# Fitting a helical minibinder to the G domain of Obg

A protein surface that mixes hydrocarbon with polar groups makes competing demands on a partner. Nonpolar side chains reward close covering, while polar groups stripped of water need replacement hydrogen bonds. The site considered here, on the OBG-type G domain of the GTPase Obg from Orientia tsutsugamushi, poses this problem: a helix bearing methionine, leucine and isoleucine lies beside loops that offer rings, amides and exposed backbone.

The target sequence is: SDVGLVGLPNAGKSTFLSAITSAKPKIADYPFTTLTPNLGVVYINNNSFVVADIPGLIAGAHLGQGLGDKFLKHIERCRIIVHLLDITAENLLQNYYTIRDELSSYSLSLKDKTEILCFTKTDTQSNEVIMSKLLELQPVINRVIYPISSYTKYGIKKLLANILSELQ

The starting minibinder, 65 residues long, is: GEEREREFAAKEFQLDKFQELYLRKIREQKAAQGGELTPEQLKRIFRETRRELAVAFAEWLRENQ

Co-folded model of the target and the binder:
């Protein structure tokens, strides 16, 4: 696994994973390989990377759903964390820190990985609200937040390009 | 319909352009001072970016009539 996907329940992780693994680049023909609901392969610009829903893989391994120890190795190889924040949530800063704390509990190595931070569900909000939320959080956590919508695909291509750039 | 598609395109342009300008200003200011920006600097750049966005959006509207 190259990319670890994190976020609170209902942050849009499964929708995001479906959206990025259902995209077919015009240059390469993919076999569609959503390996499990928690794993996907992204193909972009003659490159590829694997995205794993970190909490889902950990929960599945504990439940014995065929996601056992071999899939936990994907977590060890993760180089980048993509952190999804539901823009509609009441306390975005607390939600951010909740996930940061959770990353430490999974693995100390995940805590220190490069993080790309996104607002999801931006299709449900006006630009004024989105910009207000960016003003609220970006200066406080000193991180760039990418607004995206898995529903409309807004920001997805740009995000994937940034991920690929960070992996290379 | 077409009206809703234009509304989505305008929304996407504004947000894309906002982030482009904002991130560029942040990178330039970090390079100029050799370090991280304060929250006050980030808020000032945010406000400047909103003003520049208004100009860029007006231009976009003329080109996409």
């Amino acid at each position: 696994s190259d990319v670890g996907l994190v976020g609170l329940p209902n942050a849009g992780k499964s929708t995001f994973l479906s959206a990025i693994t259902s995209a077919k680049p015009k240059i390469a023909d993919y076999p569609f390989t959503t390996l499990t609901p928690n794993l996907g392969v992204v193909y972009i610009n003659n490159n590829s990377f694997v995205v794993a829903d970190i909490p889902g893989l950990i929960a599945g391994a504990h439940l014995g759903q065929g996601l056992g120890d071999k899939f936990l190795k994907h977590i060890e190889r993760c180089r980048i964390i993509v952190h999804l924040l539901d823009i509609t949530a009441e306390n975005l800063l607390q939600n951010y820190y909740t996930i940061r704390d959770e990353l430490s509990s999974y693995s100390l190595s995940l805590k220190d990985k490069t993080e790309i931070l996104c607002f999801t569900k931006t299709d449900t909000q006006s630009n004024e609200v989105i910009m207000s939320k960016l003003l609220e959080l970006q200066p406080v956590i000193n991180r760039v937040i990418y607004p995206i919508s898995s529903y409309t695909k807004y920001g997805i291509k740009k995000l994937l390009a940034n991920i690929l750039s960070e992996l290379q | 319909g077409e009206e809703r598609e234009r509304e989505f395109a305008a929304k996407e342009f504004q947000l894309d352009k906002f982030q482009e300008l904002y991130l560029r200003k942040i990178r330039e200011q970090k390079a100029a001072q050799g370090g991280e920006l304060t929250p006050e600097q980030l808020k000032r750049i945010f406000r400047e970016t909103r003003r520049e966005l208004a100009v860029a959006f007006a231009e976009w509207l003329r080109e996409n009539q």

All structures and effects described here come from computational prediction and scoring of the interface, and none is measured. Each trial alters the parent sequence, meaning the best design so far, and is compared with it. Residues numbered up to 65 belong to the binder, and those numbered above 120 to the target.

## Trial 1: E12I, L15Y and E36Q

On the binder's first helix, Glu12 rests against the target's Tyr154, and Leu15 sits among Asn127, Ile130, Pro147 and Tyr154. Glu36, in a loop, only grazes Asn142. With isoleucine, tyrosine and glutamine in their respective places, predicted affinity falls sharply, and no reliable binding arrangement emerges. Tyrosine may be too large for the space around Leu15, although the three changes cannot be separated.

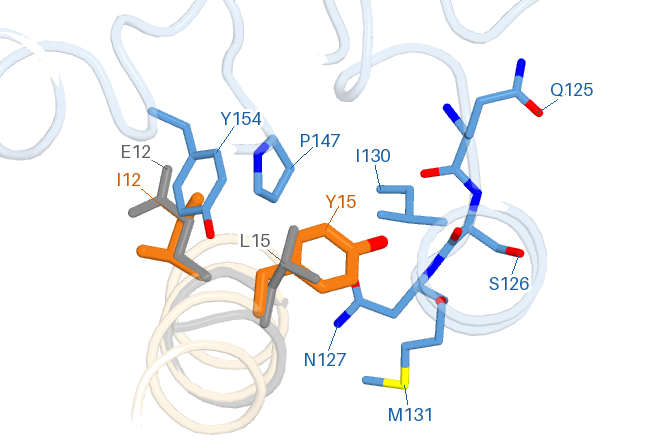
L15Y and E12I overlaid on the parent pose near Ile130, Pro147 and Tyr154, with old side chains gray, new ones orange and target residues blue. Each close-up shows one of several predicted models, with close polar atoms joined by dashes; the discussion ignores those that don't recur across predictions.

## Trial 2: L23E

Leu23, further along the first helix, touches Val144 in a target loop. A glutamate here scores about level with the parent sequence and is not kept. It still meets Val144 and adds packing and a hydrogen bond with Tyr146. The position probably has enough access to water to accommodate a charge.

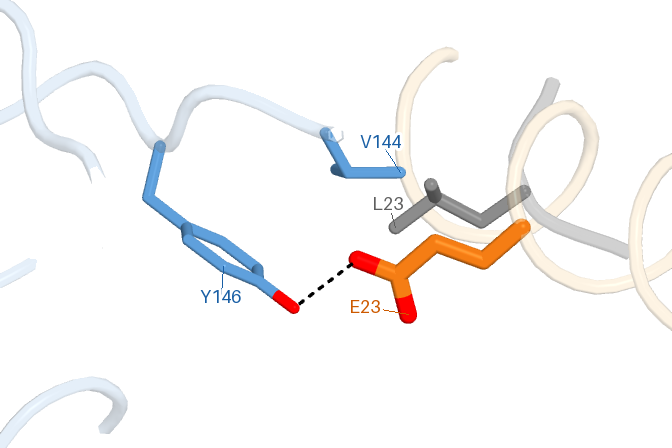
L23E beside the target's Val144 and Tyr146.

## Trial 3: L15R

Arginine replaces Leu15, the residue lodged among Asn127, Ile130, Pro147 and Tyr154. The modelled interaction gets much weaker, and the binder can no longer be placed with confidence. This largely nonpolar recess probably cannot accept a long, charged side chain, and a close fit to leucine would also account for the result with tyrosine.

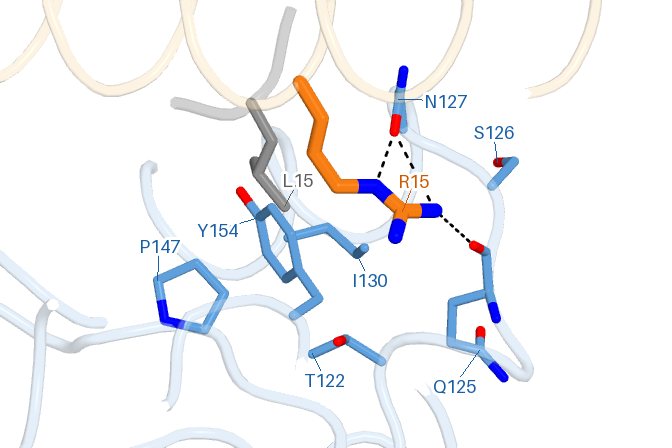
L15R among Asn127, Ile130, Pro147 and Tyr154.

## Trial 4: K11H, Y22R and L53F

Lys11 hydrogen bonds to the backbone of Thr122 and Gln125 and lies against Asn127. Tyr22 brushes Gln138, while Leu53, on the second helix, contacts Met131. The triple variant is a far poorer predicted binder, with no dependable pose. Histidine may lack the reach of lysine, but the new charge at 22 or the ring at 53 could also be responsible.

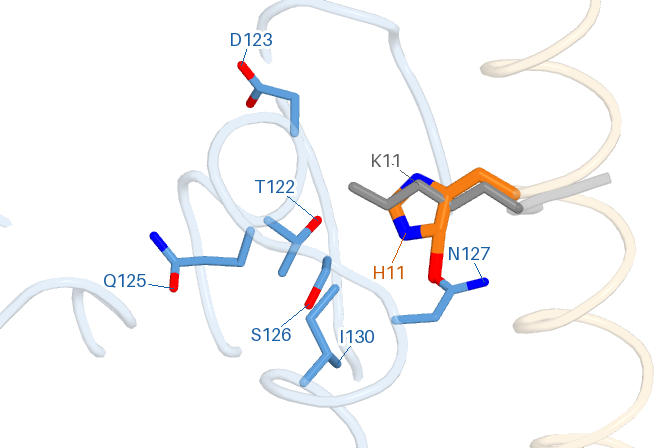
K11H near Thr122, Gln125 and Asn127.

## Trial 5: L23V

Leu23, in contact with Val144, is shortened to valine. Predicted affinity is essentially unchanged, and leucine stays. Valine preserves the contact, which suggests, as glutamate does, that this spot needs no exact side-chain shape.

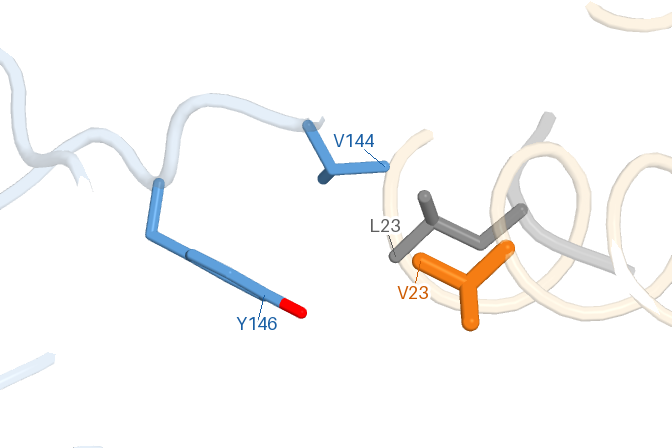
L23V next to Val144 and Tyr146.

## Trial 6: F46Y

Phe46, on the second helix, covers Met131, Leu134 and Leu135 of the target helix. When it becomes tyrosine, predicted affinity rises, and F46Y enters the parent sequence.

Tyr46 retains Met131 and Leu135, while Gln19 now meets Leu134 and hydrogen bonds to Gln138, and Tyr22 settles against Leu135. Lys11 loses its bond to Gln125. The new hydroxyl has no evident target partner, so the benefit may come from a small resettling of neighboring side chains.

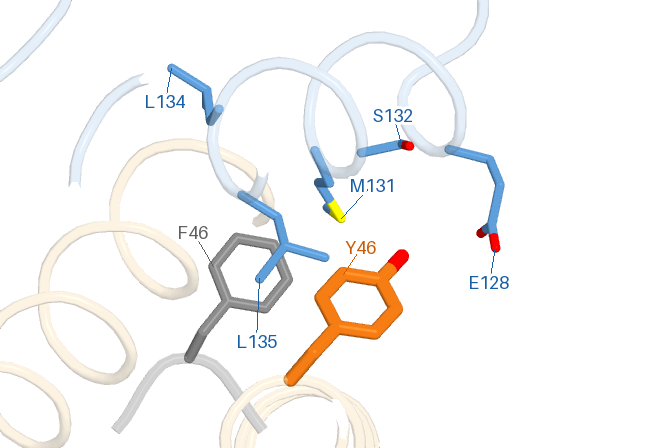
F46Y alongside Met131, Leu134 and Leu135.

## Trial 7: K11L and L23R

Leucine replaces Lys11, which bonds to the Thr122 backbone and touches Asn127, and arginine replaces Leu23 at Val144. The pair scores far below the parent sequence and yields no trustworthy complex. Leucine cannot supply lysine's side-chain hydrogen bond, a plausible cost, though Arg23 may contribute too.

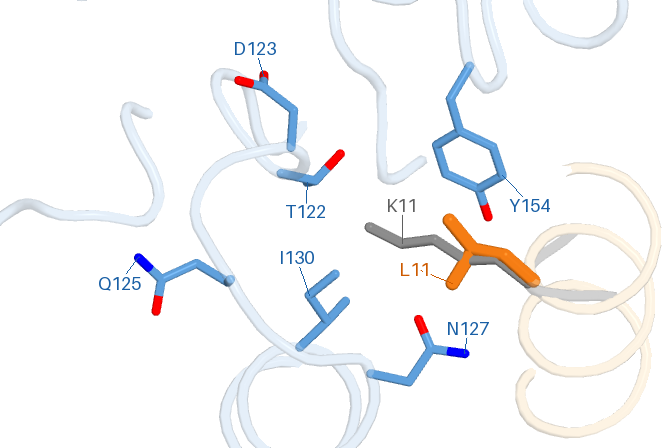
K11L overlaid on the parent pose near Thr122 and Asn127.

## Trial 8: K11R and K43M

Lys11, with its Thr122 bond and Asn127 contact, becomes arginine. Lys43, on the second helix and without a steady target partner, becomes methionine. The modelled interaction gets much stronger, and both changes are carried forward.

Arg11 hydrogen bonds to the backbone of Thr122 and Gln125 and to Asn127, and also lies against Tyr154. Nearby, Arg4 reaches the Thr152 backbone, and Phe8 and the backbone of Glu12 engage Tyr154. Met43 merely skims Leu135. Arginine's broad guanidinium group, able to serve several acceptors at once, is the likelier cause, but this trial does not isolate it.

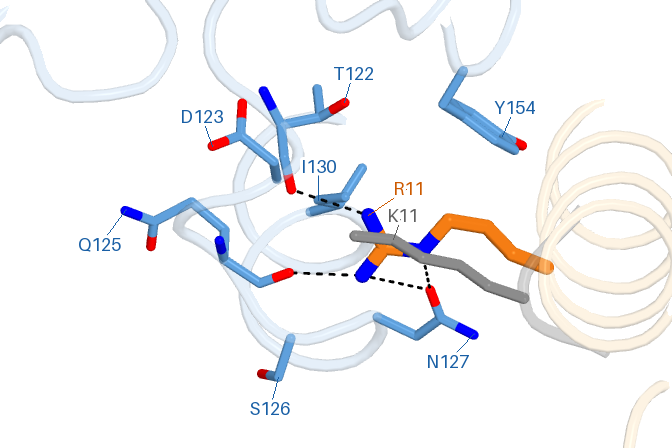
K11R with Thr122, Gln125, Asn127 and Tyr154.

## Trial 9: D16P and L53D

Asp16 now forms a salt bridge with the target's Lys158, and Leu53 leans on Met131. With proline at 16 and aspartate at 53, predicted affinity falls steeply and the binder's placement becomes uncertain. Either change could explain this: proline interrupts helical hydrogen bonding, and aspartate brings a charge to a nonpolar contact.

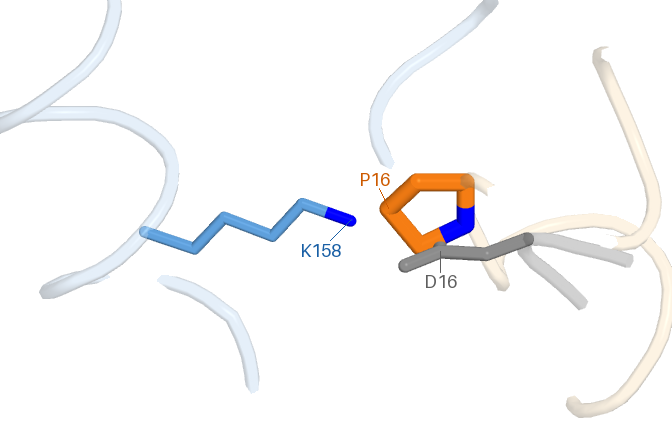
D16P overlaid on the parent pose beside Lys158.

## Trial 10: Q19H

Gln19 fits against Leu134, Gln138 and Val144, hydrogen bonding to Gln138 and the Ile145 backbone. Histidine in its place makes a much poorer predicted binder. The ring keeps the Ile145 bond and touches Pro147 but gives up the other contacts, and Phe8 and Arg11 slip off Tyr154. Glutamine's flexible amide appears to link the target's helix and loop in a way the rigid ring cannot.

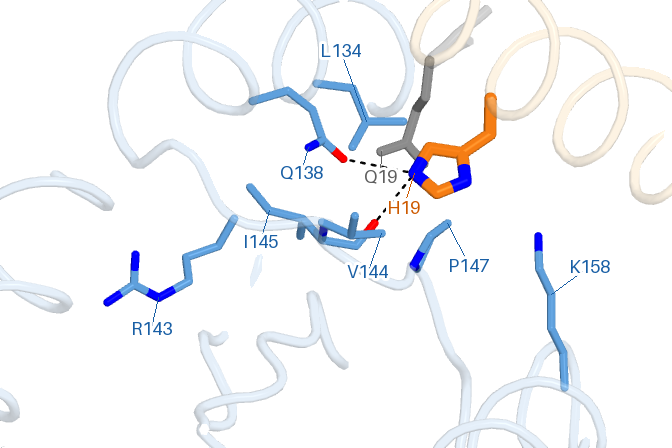
Q19H amid Leu134, Gln138, Ile145 and Pro147.

## Trial 11: R11L

Arg11, bonded to Thr122, Gln125 and Asn127 and resting on Tyr154, is exchanged for leucine. The variant scores below the parent sequence. Of those interactions, only the packing against Tyr154 survives. Hydrocarbon apparently stands in for part of arginine's role, but cannot replace its polar tip.

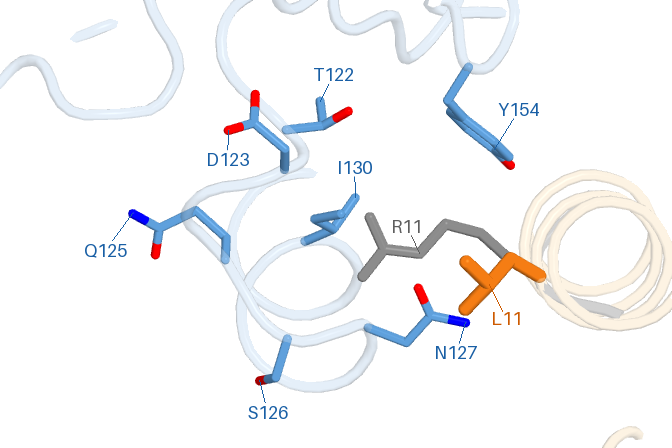
R11L near Thr122, Gln125, Asn127 and Tyr154.

## Trial 12: E12Y and D16Y

Glu12 touches Lys158 and bonds through its own backbone to Tyr154, while Asp16 pairs with the charge of Lys158. Turning both into tyrosine leaves the modelled interaction about as strong as before, so neither change is retained.

Tyr12 keeps the backbone bond, contacts both target residues and hydrogen bonds to Lys158. Tyr16 spreads over Val144, Tyr146, Pro147 and Lys158. The added packing may simply offset the lost salt bridge.

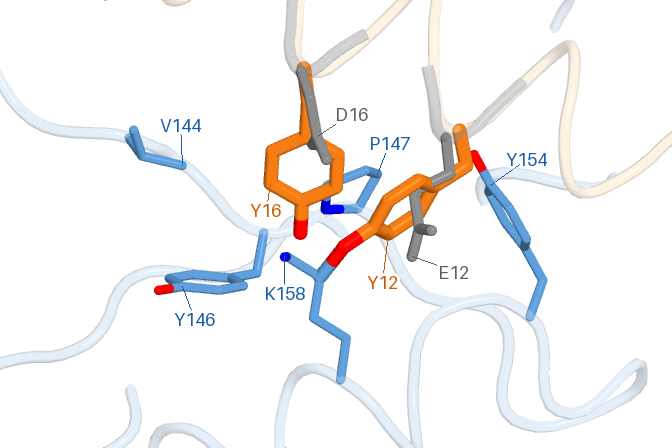
E12Y and D16Y with Val144, Tyr146, Pro147, Tyr154 and Lys158.

## Trial 13: L15Q and F18H

Leu15 currently contacts Asn127, Ile130, Met131 and Pro147, and Phe18, a helical turn away, covers Met131 and Leu134. Substituting glutamine and histidine gives a far poorer predicted binder that finds no convincing position on the target. Both changes put polar groups against a hydrophobic patch, probably at a cost in desolvation, though their shares are unknown.

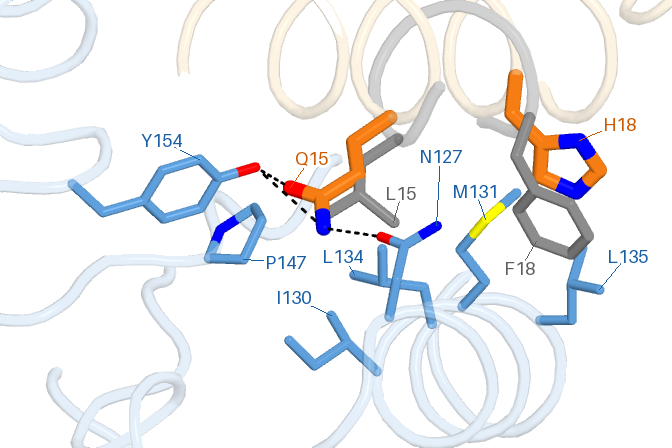
L15Q and F18H near Ile130, Met131, Leu134 and Pro147.

## Trial 14: R11N

Asparagine takes the place of Arg11, which spans Thr122, Gln125, Asn127 and Tyr154. Predicted affinity falls a long way. Asn11 engages only Asn127, through packing and a bond from its own backbone. Polarity alone thus seems insufficient: this short side chain reaches neither the target backbone nor Tyr154, which leucine still touches.

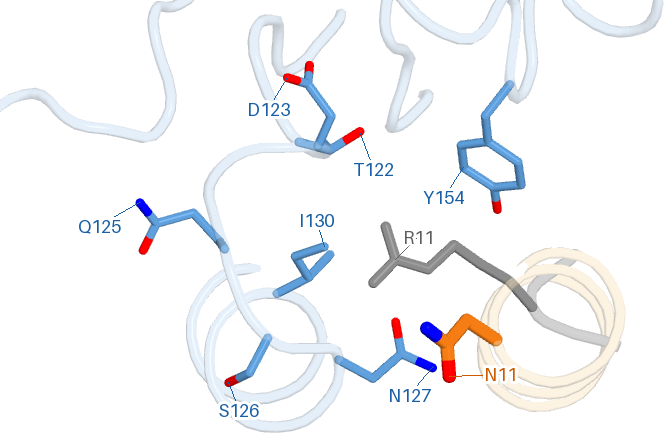
R11N with Thr122, Gln125, Asn127 and Tyr154.

## Trial 15: R4Q, Y22F and R27A

All three positions lie on the first helix. Arg4 hydrogen bonds to the Thr152 backbone and Arg27 to Asn142. Tyr22 bonds to the Leu135 backbone while lying against Leu135, Gln138 and Pro139. The variant scores above the parent sequence and succeeds it.

Phe22 preserves the ring's packing, whereas Gln4 and Ala27 make no lasting target contact. The contacts do not explain the gain. The lost hydrogen bonds may have been worth little in competition with water, but no single change can be credited.

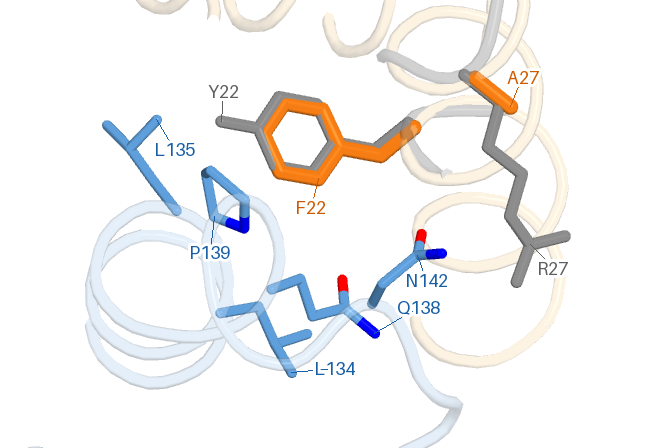
Y22F and R27A near Leu135, Gln138, Pro139 and Asn142.

## Trial 16: F8Y, F18I and L23P

Phe8 lies on Thr152 and Tyr154, Phe18 on Met131 and Leu134, and Leu23 on Gln138, Asn142 and Val144. After the changes to tyrosine, isoleucine and proline, the modelled interaction gets far weaker. Tyr8 retains only Thr152, Ile18 only Met131, and Pro23 only Val144. Thinner packing along the helix, perhaps compounded by distortion from proline, is the likely reason.

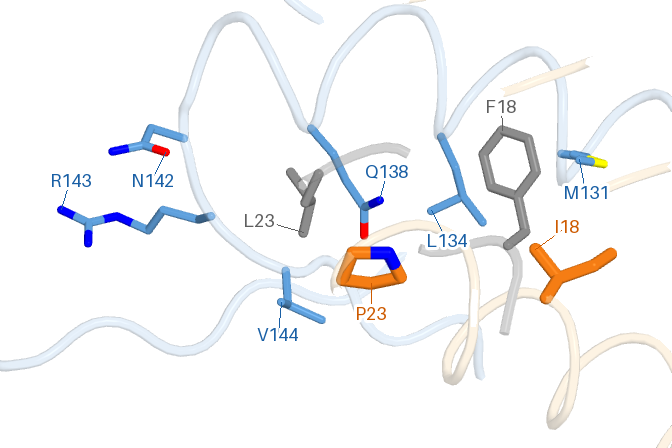
L23P and F18I with Met131, Leu134, Gln138 and Val144.

## Trial 17: F18Y

Phe18, over Met131 and Leu134, gains a hydroxyl. Predicted affinity holds roughly steady, and the parent sequence stands. Tyr18 keeps both contacts, although elsewhere Ile26 leaves Pro139. The shared aromatic ring seems to be what matters here.

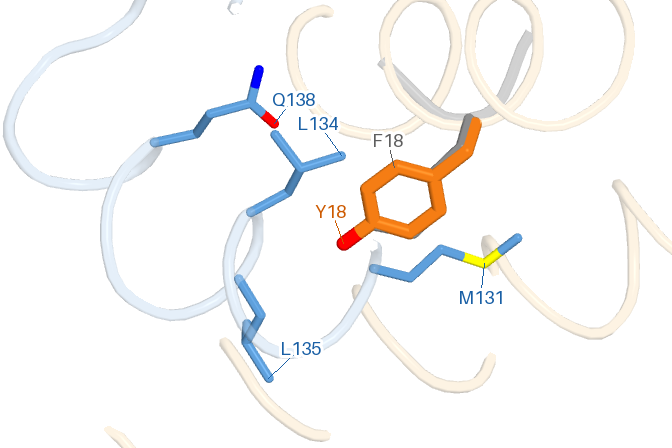
F18Y beside Met131 and Leu134.

## Trial 18: D16F

Phenylalanine replaces Asp16, the salt-bridge partner of Lys158. The result is neither a better nor a poorer predicted binder, and aspartate remains. Like tyrosine at this position, the ring covers Val144, Tyr146, Pro147 and Lys158, supporting the inference that packing and charge pairing are of similar value here.

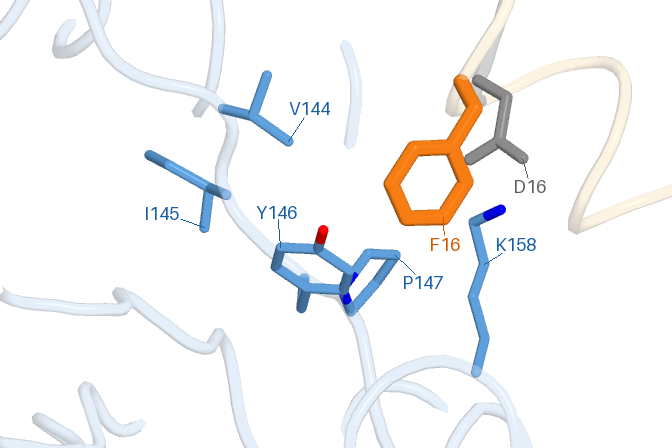
D16F near Val144, Tyr146, Pro147 and Lys158.

## Trial 19: Q14N and F18I

Gln14, in only glancing contact with Asn127 and Met131, becomes asparagine, and Phe18, on Met131 and Leu134, becomes isoleucine. The variant scores far below the parent sequence, without a well-defined pose. Both variants containing F18I fare badly, suggesting that a short, branched side chain cannot replace the ring, although neither tests it alone.

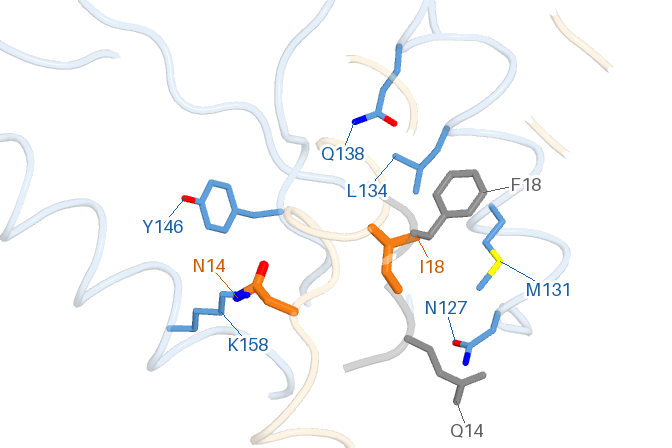
F18I and Q14N overlaid on the parent pose near Asn127, Met131 and Leu134.

## What the target asks of a binder

The best design is that of trial 15, which carries R4Q, K11R, Y22F, R27A, K43M and F46Y. It scores far above the starting design, and its interface is predicted with confidence.

Its sequence is: GEEQEREFAAREFQLDKFQELFLRKIAEQKAAQGGELTPEQLMRIYRETRRELAVAFAEWLRENQ

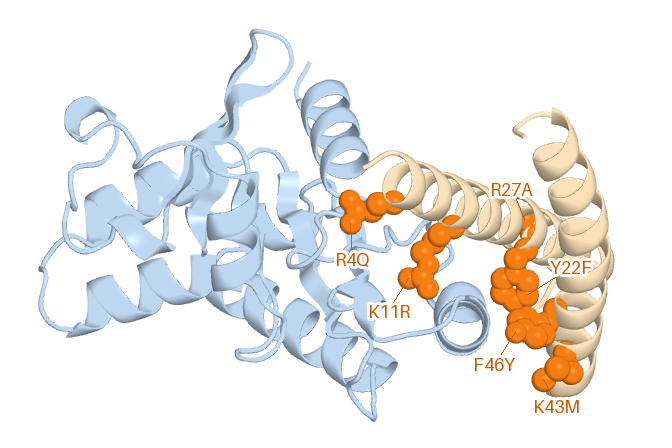
The final complex, with the target pale blue, the binder pale orange and side chains that differ from the start as orange spheres.

The predictions favor a helix with a nonpolar center and well-placed hydrogen-bonding groups beside it. The center is leucine at 15, fitted to the target's Ile130, Met131 and Pro147, together with an aromatic ring at 18 over Met131 and Leu134. Phe22 extends this surface toward Leu135 and Pro139. The second helix adds Leu53 and a ring at 46, where tyrosine is preferred to phenylalanine.

Among polar residues, the predictions favor reach and geometry. Arginine at 11 spans the Thr122 and Gln125 backbone, Asn127 and Tyr154, and glutamine at 19 connects Gln138 with the Ile145 backbone. There is more latitude at 16, which accepts aspartate or an aromatic ring, and at 23, which accepts leucine, valine or glutamate. The hydrogen bonds from 4 and 27 appear dispensable, and extra contacts do not by themselves raise predicted affinity.

The clearest things to avoid are arginine at 15, histidine at 19, and short or purely nonpolar side chains at 11. On the less direct evidence of combined changes, the predictions also disfavor bulky or polar replacements for Leu15, isoleucine or histidine at 18, a charge at 53, and proline within the first helix.